The binder covers the edge and one face of a β-sheet on its target, a type II toxin-antitoxin system MqsR family toxin from Xanthomonadaceae. The edge strand offers backbone hydrogen bonds, while the face presents a tyrosine among basic and polar side chains.

Target sequence: MEHAGPLYALAEVRQIIATGKVTFSMDAEADYQELGLSKEEAIECINVLLPSEYRRSLSYEKQQPFDDYVTNPQKVPSEPRPVQLYIKFRIPSPRSVYYLYVTSFHKSNSL

Starting minibinder, 72 residues: NLDRPFTNREVDRIDDLADRYLASQGINPRKVVTQKVRPADDGIPGSLTVTARVRLDGVIRTFVYTINLYAQ

Predicted complex (target, then binder):
């Protein structure tokens, strides 16, 4: 029986956040800015992710896989009510230095 | 076949198409636990093979299907 879980342990994610090595793609940066969040606030949303919020792991030809999460509802400045966030990232290690690369950070659709 | 990585926009589109396919088949896309995507070897531009492993009632089921990145 295959046991599916996140490819990147949240403990590792939090350790990398503590080193400050977090990069958002252009789209992910636009996403959190549209929600009214600073970079530091967006990082904190990731820092507090729970294992229960993990959704799936995604593989694409010729690139490192992602984990994605759908958060419990969060208060964000752009929205009158708490919203679930869709967050997708991977942990590349170019030149043996680990960093968190976030590629999605937007309101979750209800699919 | 693509000889380059998908862009982040392409990945988002692929995820949406894959979720829509499963929903059309009555499968809850929120139950997908892994998703692997590669170019389909069928000569059709934009054609991709998706392998989705889905948790249904405690059992992992594998679905393999084709989507088109350029479809409306």
């Amino acid at each position: 029986m295959e046991h599916a879980g996140p490819l990147y342990a949240l403990a590792e994610v939090r350790q990398i956040i503590a080193t400050g090595k977090v990069t958002f793609s252009m789209d992910a940066e636009a996403d959190y800015q549209e929600l009214g969040l600073s970079k530091e606030e967006a990082i904190e949303c990731i820092n507090v992710l729970l294992p229960s919020e993990y959704r799936r792991s995604l593989s694409y030809e010729k690139q490192q896989p992602f984990d994605d999460y759908v958060t419990n509802p969060q208060k964000v400045p752009s929205e009158p009510r708490p919203v679930q966030l869709y967050i997708k990232f991977r942990i590349p290690s170019p030149r043996s230095v680990y960093y968190l690369y976030v590629t999605s950070f937007h309101k979750s659709n209800s699919l | 076949n693509l000889d380059r990585p998908f862009t982040n926009r392409e990945v988002d589109r692929i995820d949406d198409l894959a979720d829509r396919y499963l929903a059309s088949q009555g499968i809850n896309p929120r139950k997908v636990v892994t998703q692997k995507v590669r170019p389909a070897d069928d000569g059709i531009p934009g054609s991709l093979t998706v392998t989705a492993r889905v948790r249904l009632d405690g059992v992992i089921r594998t679905f393999v299907y084709t989507i088109n990145l350029y479809a409306q």

The binder's first strand pairs with target Ser57, Ser59 and Glu61. Its first helix lies over target Tyr60 and directs aspartates toward target Arg55, Arg56 and Lys88. All structures here are predictions, and every statement about binding is inferred from them, with nothing measured. Each variant mutates the working design, meaning the best binder so far.

## Variant 1: Asp16 to Arg

Changing Asp16 to Arg leaves predicted affinity about the same. Neither side chain at this helix position keeps a contact with the target, which probably explains why reversing the charge matters little.

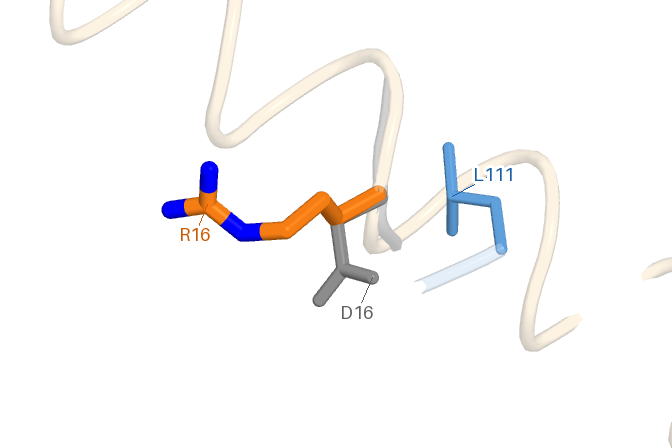
Asp16 to Arg near target Leu111, with the old side chain gray, the new one orange and the target blue. Throughout, dashed lines are the polar contacts of just the one model drawn; the text counts only contacts that most of the models share.

## Variant 2: Ala23 to Arg

With Ala23 changed to Arg, the design ranks lower. Neither residue engages the target from this spot farther along the helix, and elsewhere binder Arg30 merely loses its close approach to the like-charged target Arg55. The contacts do not explain the drop.

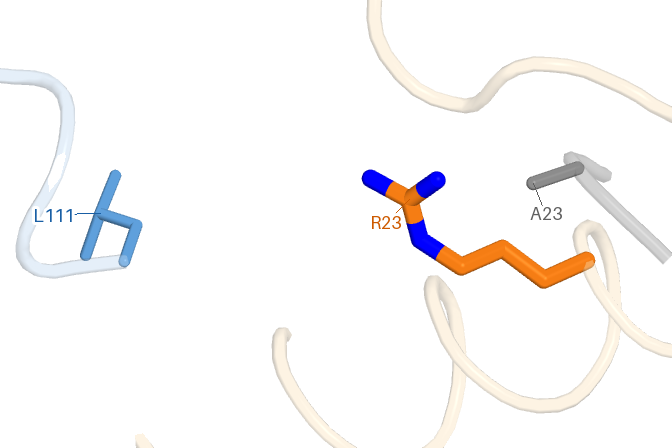
Ala23 to Arg, shown with target Leu111.

## Variant 3: Asp12 to Tyr

Mutating Asp12 to Tyr lowers predicted affinity. From the helix, the aspartate forms a salt bridge with target Lys88 and a hydrogen bond with target Ser104. The variant cannot be placed reliably on the target, but a bulky ring plausibly suits this polar site less than a carboxylate does.

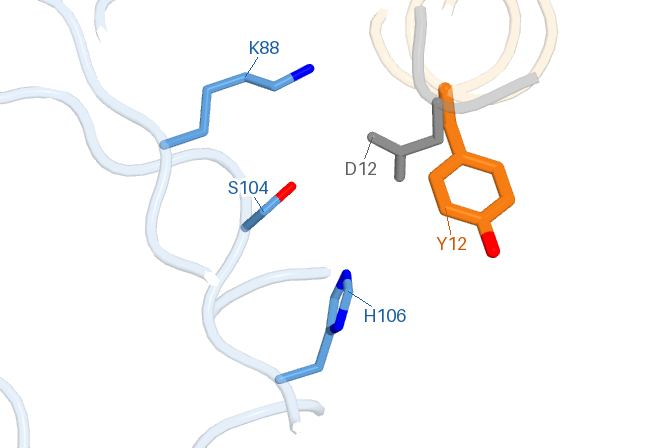
Asp12 to Tyr, with target Lys88, Ser104 and His106.

## Variant 4: Asp15 to Asn

Asp15 to Asn ranks level with the working design. The amide keeps this helix position's hydrogen bond to target Tyr60 but gives up the salt bridge to target Lys88, which therefore seems dispensable. Binder Val32 also leaves target Arg56, and binder Gln35 loses its hydrogen bond to target Tyr60.

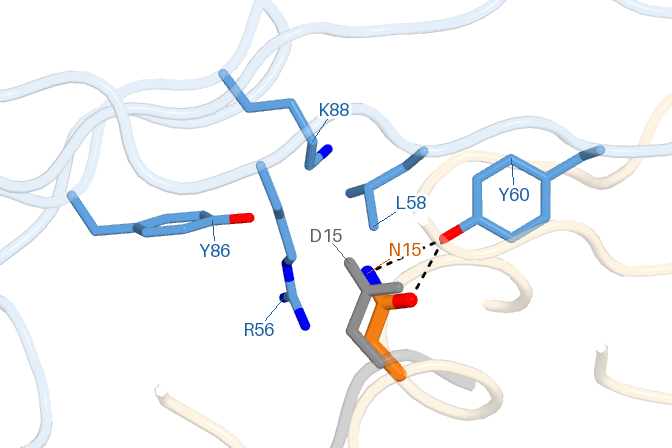
Asp15 to Asn among target residues including Tyr60 and Lys88.

## Variant 5: Asn8 to His

When Asn8 becomes His, predicted affinity falls. The asparagine sits early in the helix, against target Thr103. A larger ring may fit poorly there, though the modelled complex is too uncertain to show it.

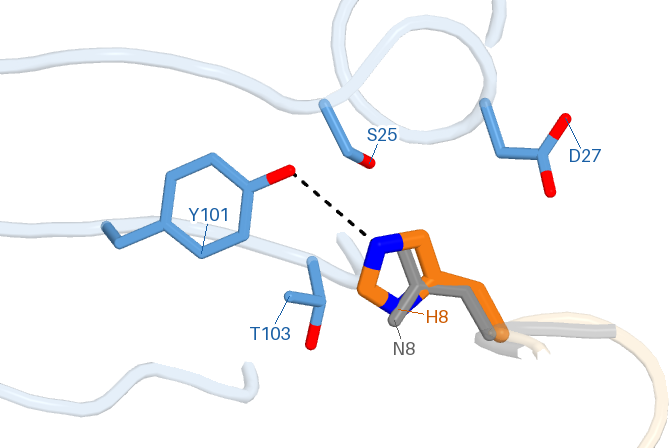
Asn8 to His, with target Ser25, Asp27, Tyr101 and Thr103.

## Variant 6: Arg38 to Lys

Changing Arg38 to Lys raises predicted affinity, and this variant replaces the starting sequence as the working design. Both residues rest against target Glu61 from the first strand, and both put a positive charge near that acid. The contacts leave the preference for lysine unexplained.

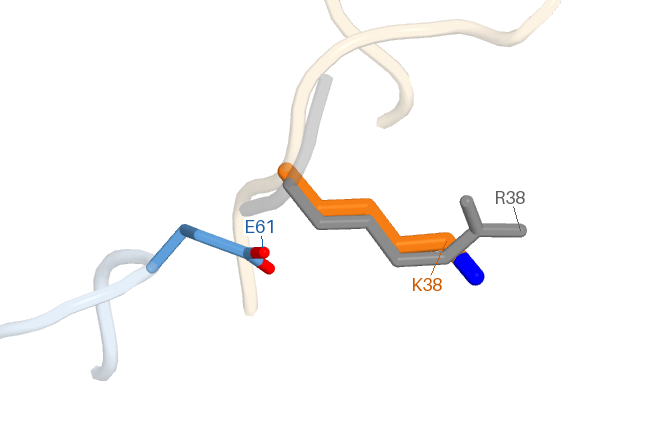
Arg38 to Lys beside target Glu61.

## Variant 7: Val11 to Lys

Val11 to Lys makes no clear difference to the ranking and is not kept. The lysine retains this helix position's contact with target Tyr60, touches target Phe66 and hydrogen-bonds to target Gln63. Gains and losses elsewhere may cancel: binder Arg9 finds a salt bridge to target Asp31, for example, while binder Phe6 loses its backbone hydrogen bond to target Gln63.

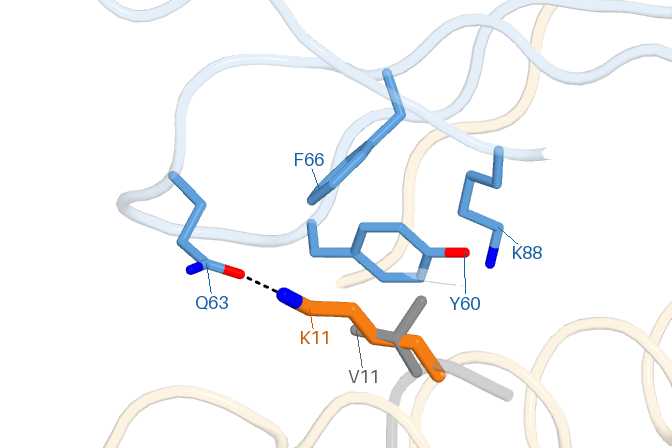
Val11 to Lys, with target Tyr60, Gln63, Phe66 and Lys88.

## Variant 8: Asp19 to Ser

Mutating Asp19 to Ser leaves predicted affinity essentially unchanged, so the aspartate stays. The helix loses its salt bridges to target Arg55 and Arg56, and the serine only grazes target Arg56 and Leu111. Surface ion pairs often contribute little because water competes for the charges, which may be the case here.

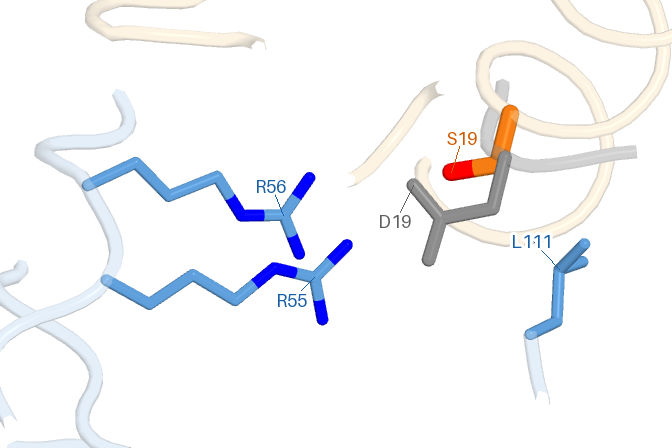
Asp19 to Ser, with target Arg55, Arg56 and Leu111.

## Variant 9: Arg20 to Lys and Val37 to Tyr

Together, Arg20 to Lys and Val37 to Tyr rank lower. Either residue at helix position 20 just brushes target Leu111. On the strand, the tyrosine still lies against target Tyr60, but the valine's backbone hydrogen bonds to target Ser59 and Glu61 are gone. The binder shifts, gaining hydrogen bonds to target Ser25 and Asp27 while its opening loop lets go of target Tyr60 and Gln63. Disrupted strand pairing is a likely cause, although neither mutation is tested alone.

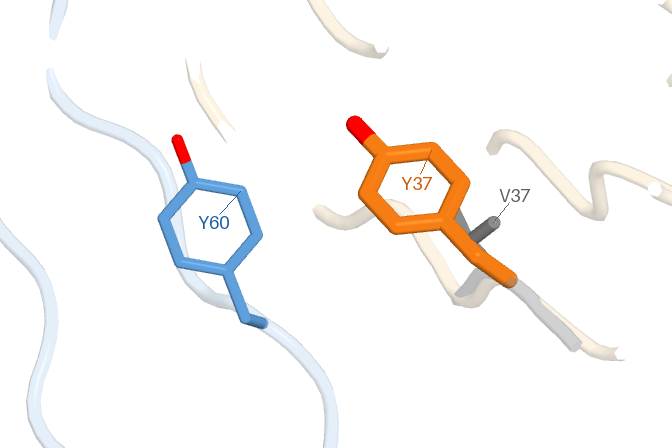
Val37 to Tyr beside target Tyr60, with the old binder laid onto the new pose.

## Variant 10: Arg4 to Trp

With Arg4 changed to Trp, predicted affinity falls sharply. The arginine, in the opening loop, hardly reaches target Lys62, whereas the tryptophan lies against target Tyr60, Glu61 and Lys62. However, binder Phe6 comes off target Tyr60, and binder Arg30 comes off target Arg55 and Val70. The new ring may displace more useful contacts than it supplies.

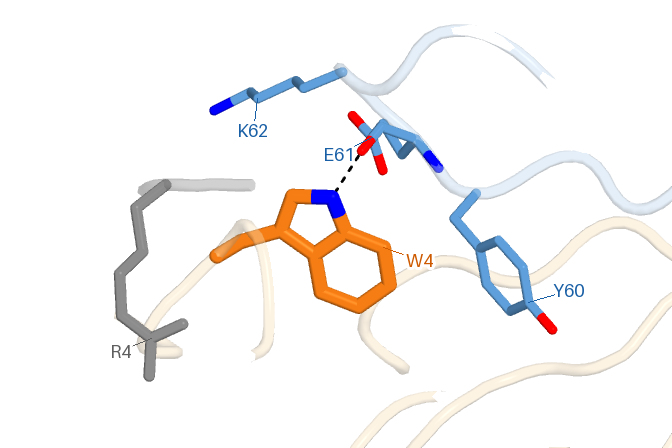
Arg4 to Trp, with target Tyr60, Glu61 and Lys62.

## Variant 11: Arg30 to Gln

Arg30 to Gln ranks lower. This loop arginine leans on target Arg55 and Val70 despite the nearby like charge. Glutamine removes that repulsion but makes only a glancing contact with target Arg55. The lost packing may outweigh the electrostatic relief, though this is a tentative reading.

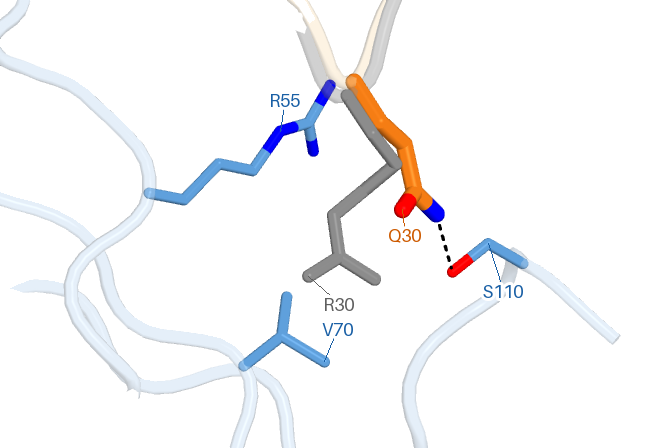
Arg30 to Gln, with target Arg55, Val70 and Ser110.

## Variant 12: Asp15 to Thr and Ala23 to Ile

Combining Asp15 to Thr with Ala23 to Ile gives a much lower predicted affinity. The threonine keeps the hydrogen bond to target Tyr60 and loses the salt bridge to target Lys88, as asparagine does without penalty. Position 23 still has no lasting target contact. Two β-branched residues may strain the helix, but their separate effects are unknown.

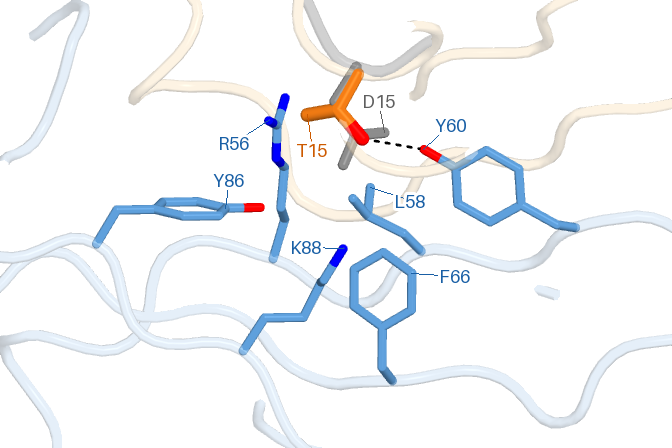
Asp15 to Thr among target residues including Tyr60, Phe66 and Lys88.

## Variant 13: Val11 to Trp and Arg30 to Pro

The variant carrying Val11 to Trp and Arg30 to Pro ranks far lower. The original residues touch target Tyr60 and target Arg55 and Val70, respectively, and no trustworthy placement emerges once they are replaced. Tryptophan might crowd the interface, proline might distort the loop, or both.

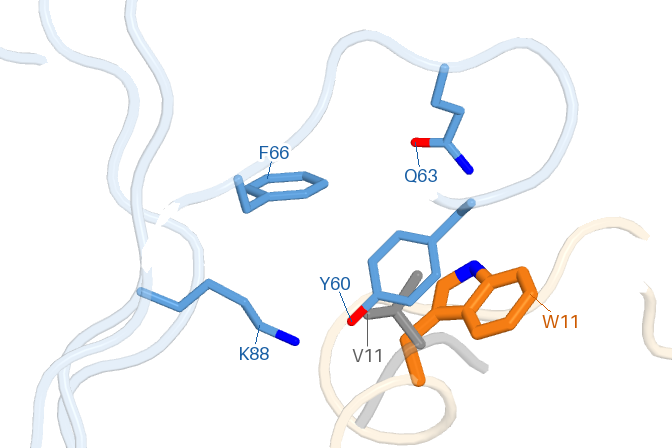
Val11 to Trp, with target Tyr60, Gln63, Phe66 and Lys88.

## Variant 14: Val11 to Thr and Lys36 to Ser

With Val11 to Thr and Lys36 to Ser, predicted affinity rises, and both mutations enter the working design. Threonine, similar in shape to valine, stays against target Tyr60 and adds a hydrogen bond to target Lys88. On the strand, serine largely gives up the lysine's contact with target Ser59. Binder Arg30 also loses its packing on target Arg55 and Val70, so that packing appears not to be essential. The new hydrogen bond may help, but the gain cannot be assigned to either mutation.

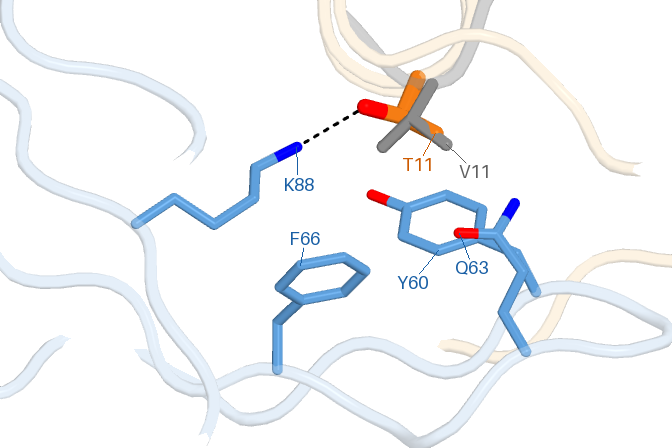
Val11 to Thr, with target Tyr60, Gln63, Phe66 and Lys88.

## Variant 15: Leu2 to Arg

Leu2 to Arg ranks about the same and is not carried forward. A faint contact with target Lys62 becomes a backbone hydrogen bond, and binder Arg30 returns to target Arg55. A bond so near the chain's end may be too mobile to add much.

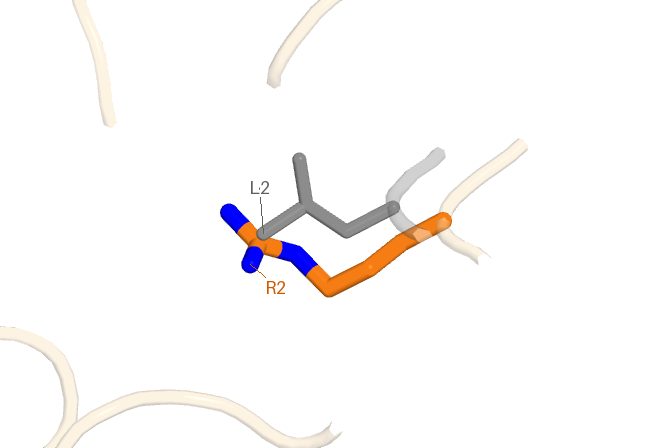
Leu2 to Arg, with no target residue close enough to be drawn.

## Variant 16: Asp12 to Glu

Changing Asp12 to Glu gives a higher predicted affinity, and the mutation is kept. Glutamate preserves the hydrogen bond to target Ser104 and trades the salt bridge with target Lys88 for a hydrogen bond to target His106. Binder Arg30 also regains contact with target Arg55. The extra methylene probably positions the carboxylate better in this polar site.

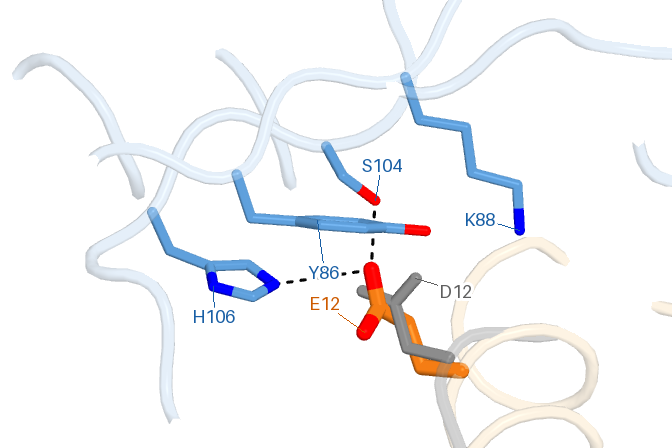
Asp12 to Glu, with target Tyr86, Lys88, Ser104 and His106.

## The resulting design

The best design carries Val11 to Thr, Asp12 to Glu, Lys36 to Ser and Arg38 to Lys. It ranks far higher than the start, and its interface is predicted with confidence.

Final sequence: NLDRPFTNRETERIDDLADRYLASQGINPRKVVTQSVKPADDGIPGSLTVTARVRLDGVIRTFVYTINLYAQ

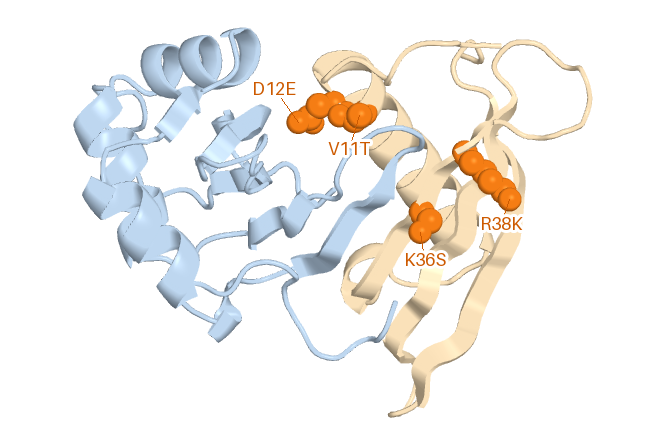
The whole final complex, with the target pale blue, the binder pale orange and the side chains that differ from the start as orange spheres.

## What this target wants from a binder

The predictions favor a binder that extends the target's sheet, with the backbone of binder Val33, Gln35 and Val37 paired to target Ser57, Ser59 and Glu61. Beside target Glu61, they prefer lysine to arginine at binder position 38.

On the sheet's face, they favor surrounding target Tyr60 with binder Phe6, Val37, a compact residue such as Thr11 (favored together with Ser36), and a hydrogen-bonding Asp or Asn at position 15. Binder position 12 does best as a glutamate reaching target Ser104 and His106. Binder Asn8, Ala23 and Arg30 are worth keeping, whereas the salt bridges of either binder Asp15 or Asp19 can go at little predicted cost.

The predictions disfavor new aromatic rings at binder positions 4, 8 and 12. They also disfavor the binder combinations Lys20 with Tyr37, Trp11 with Pro30, and Thr15 with Ile23, which suggests protecting the strand pairing and the shape of the helix and loop before seeking extra contacts.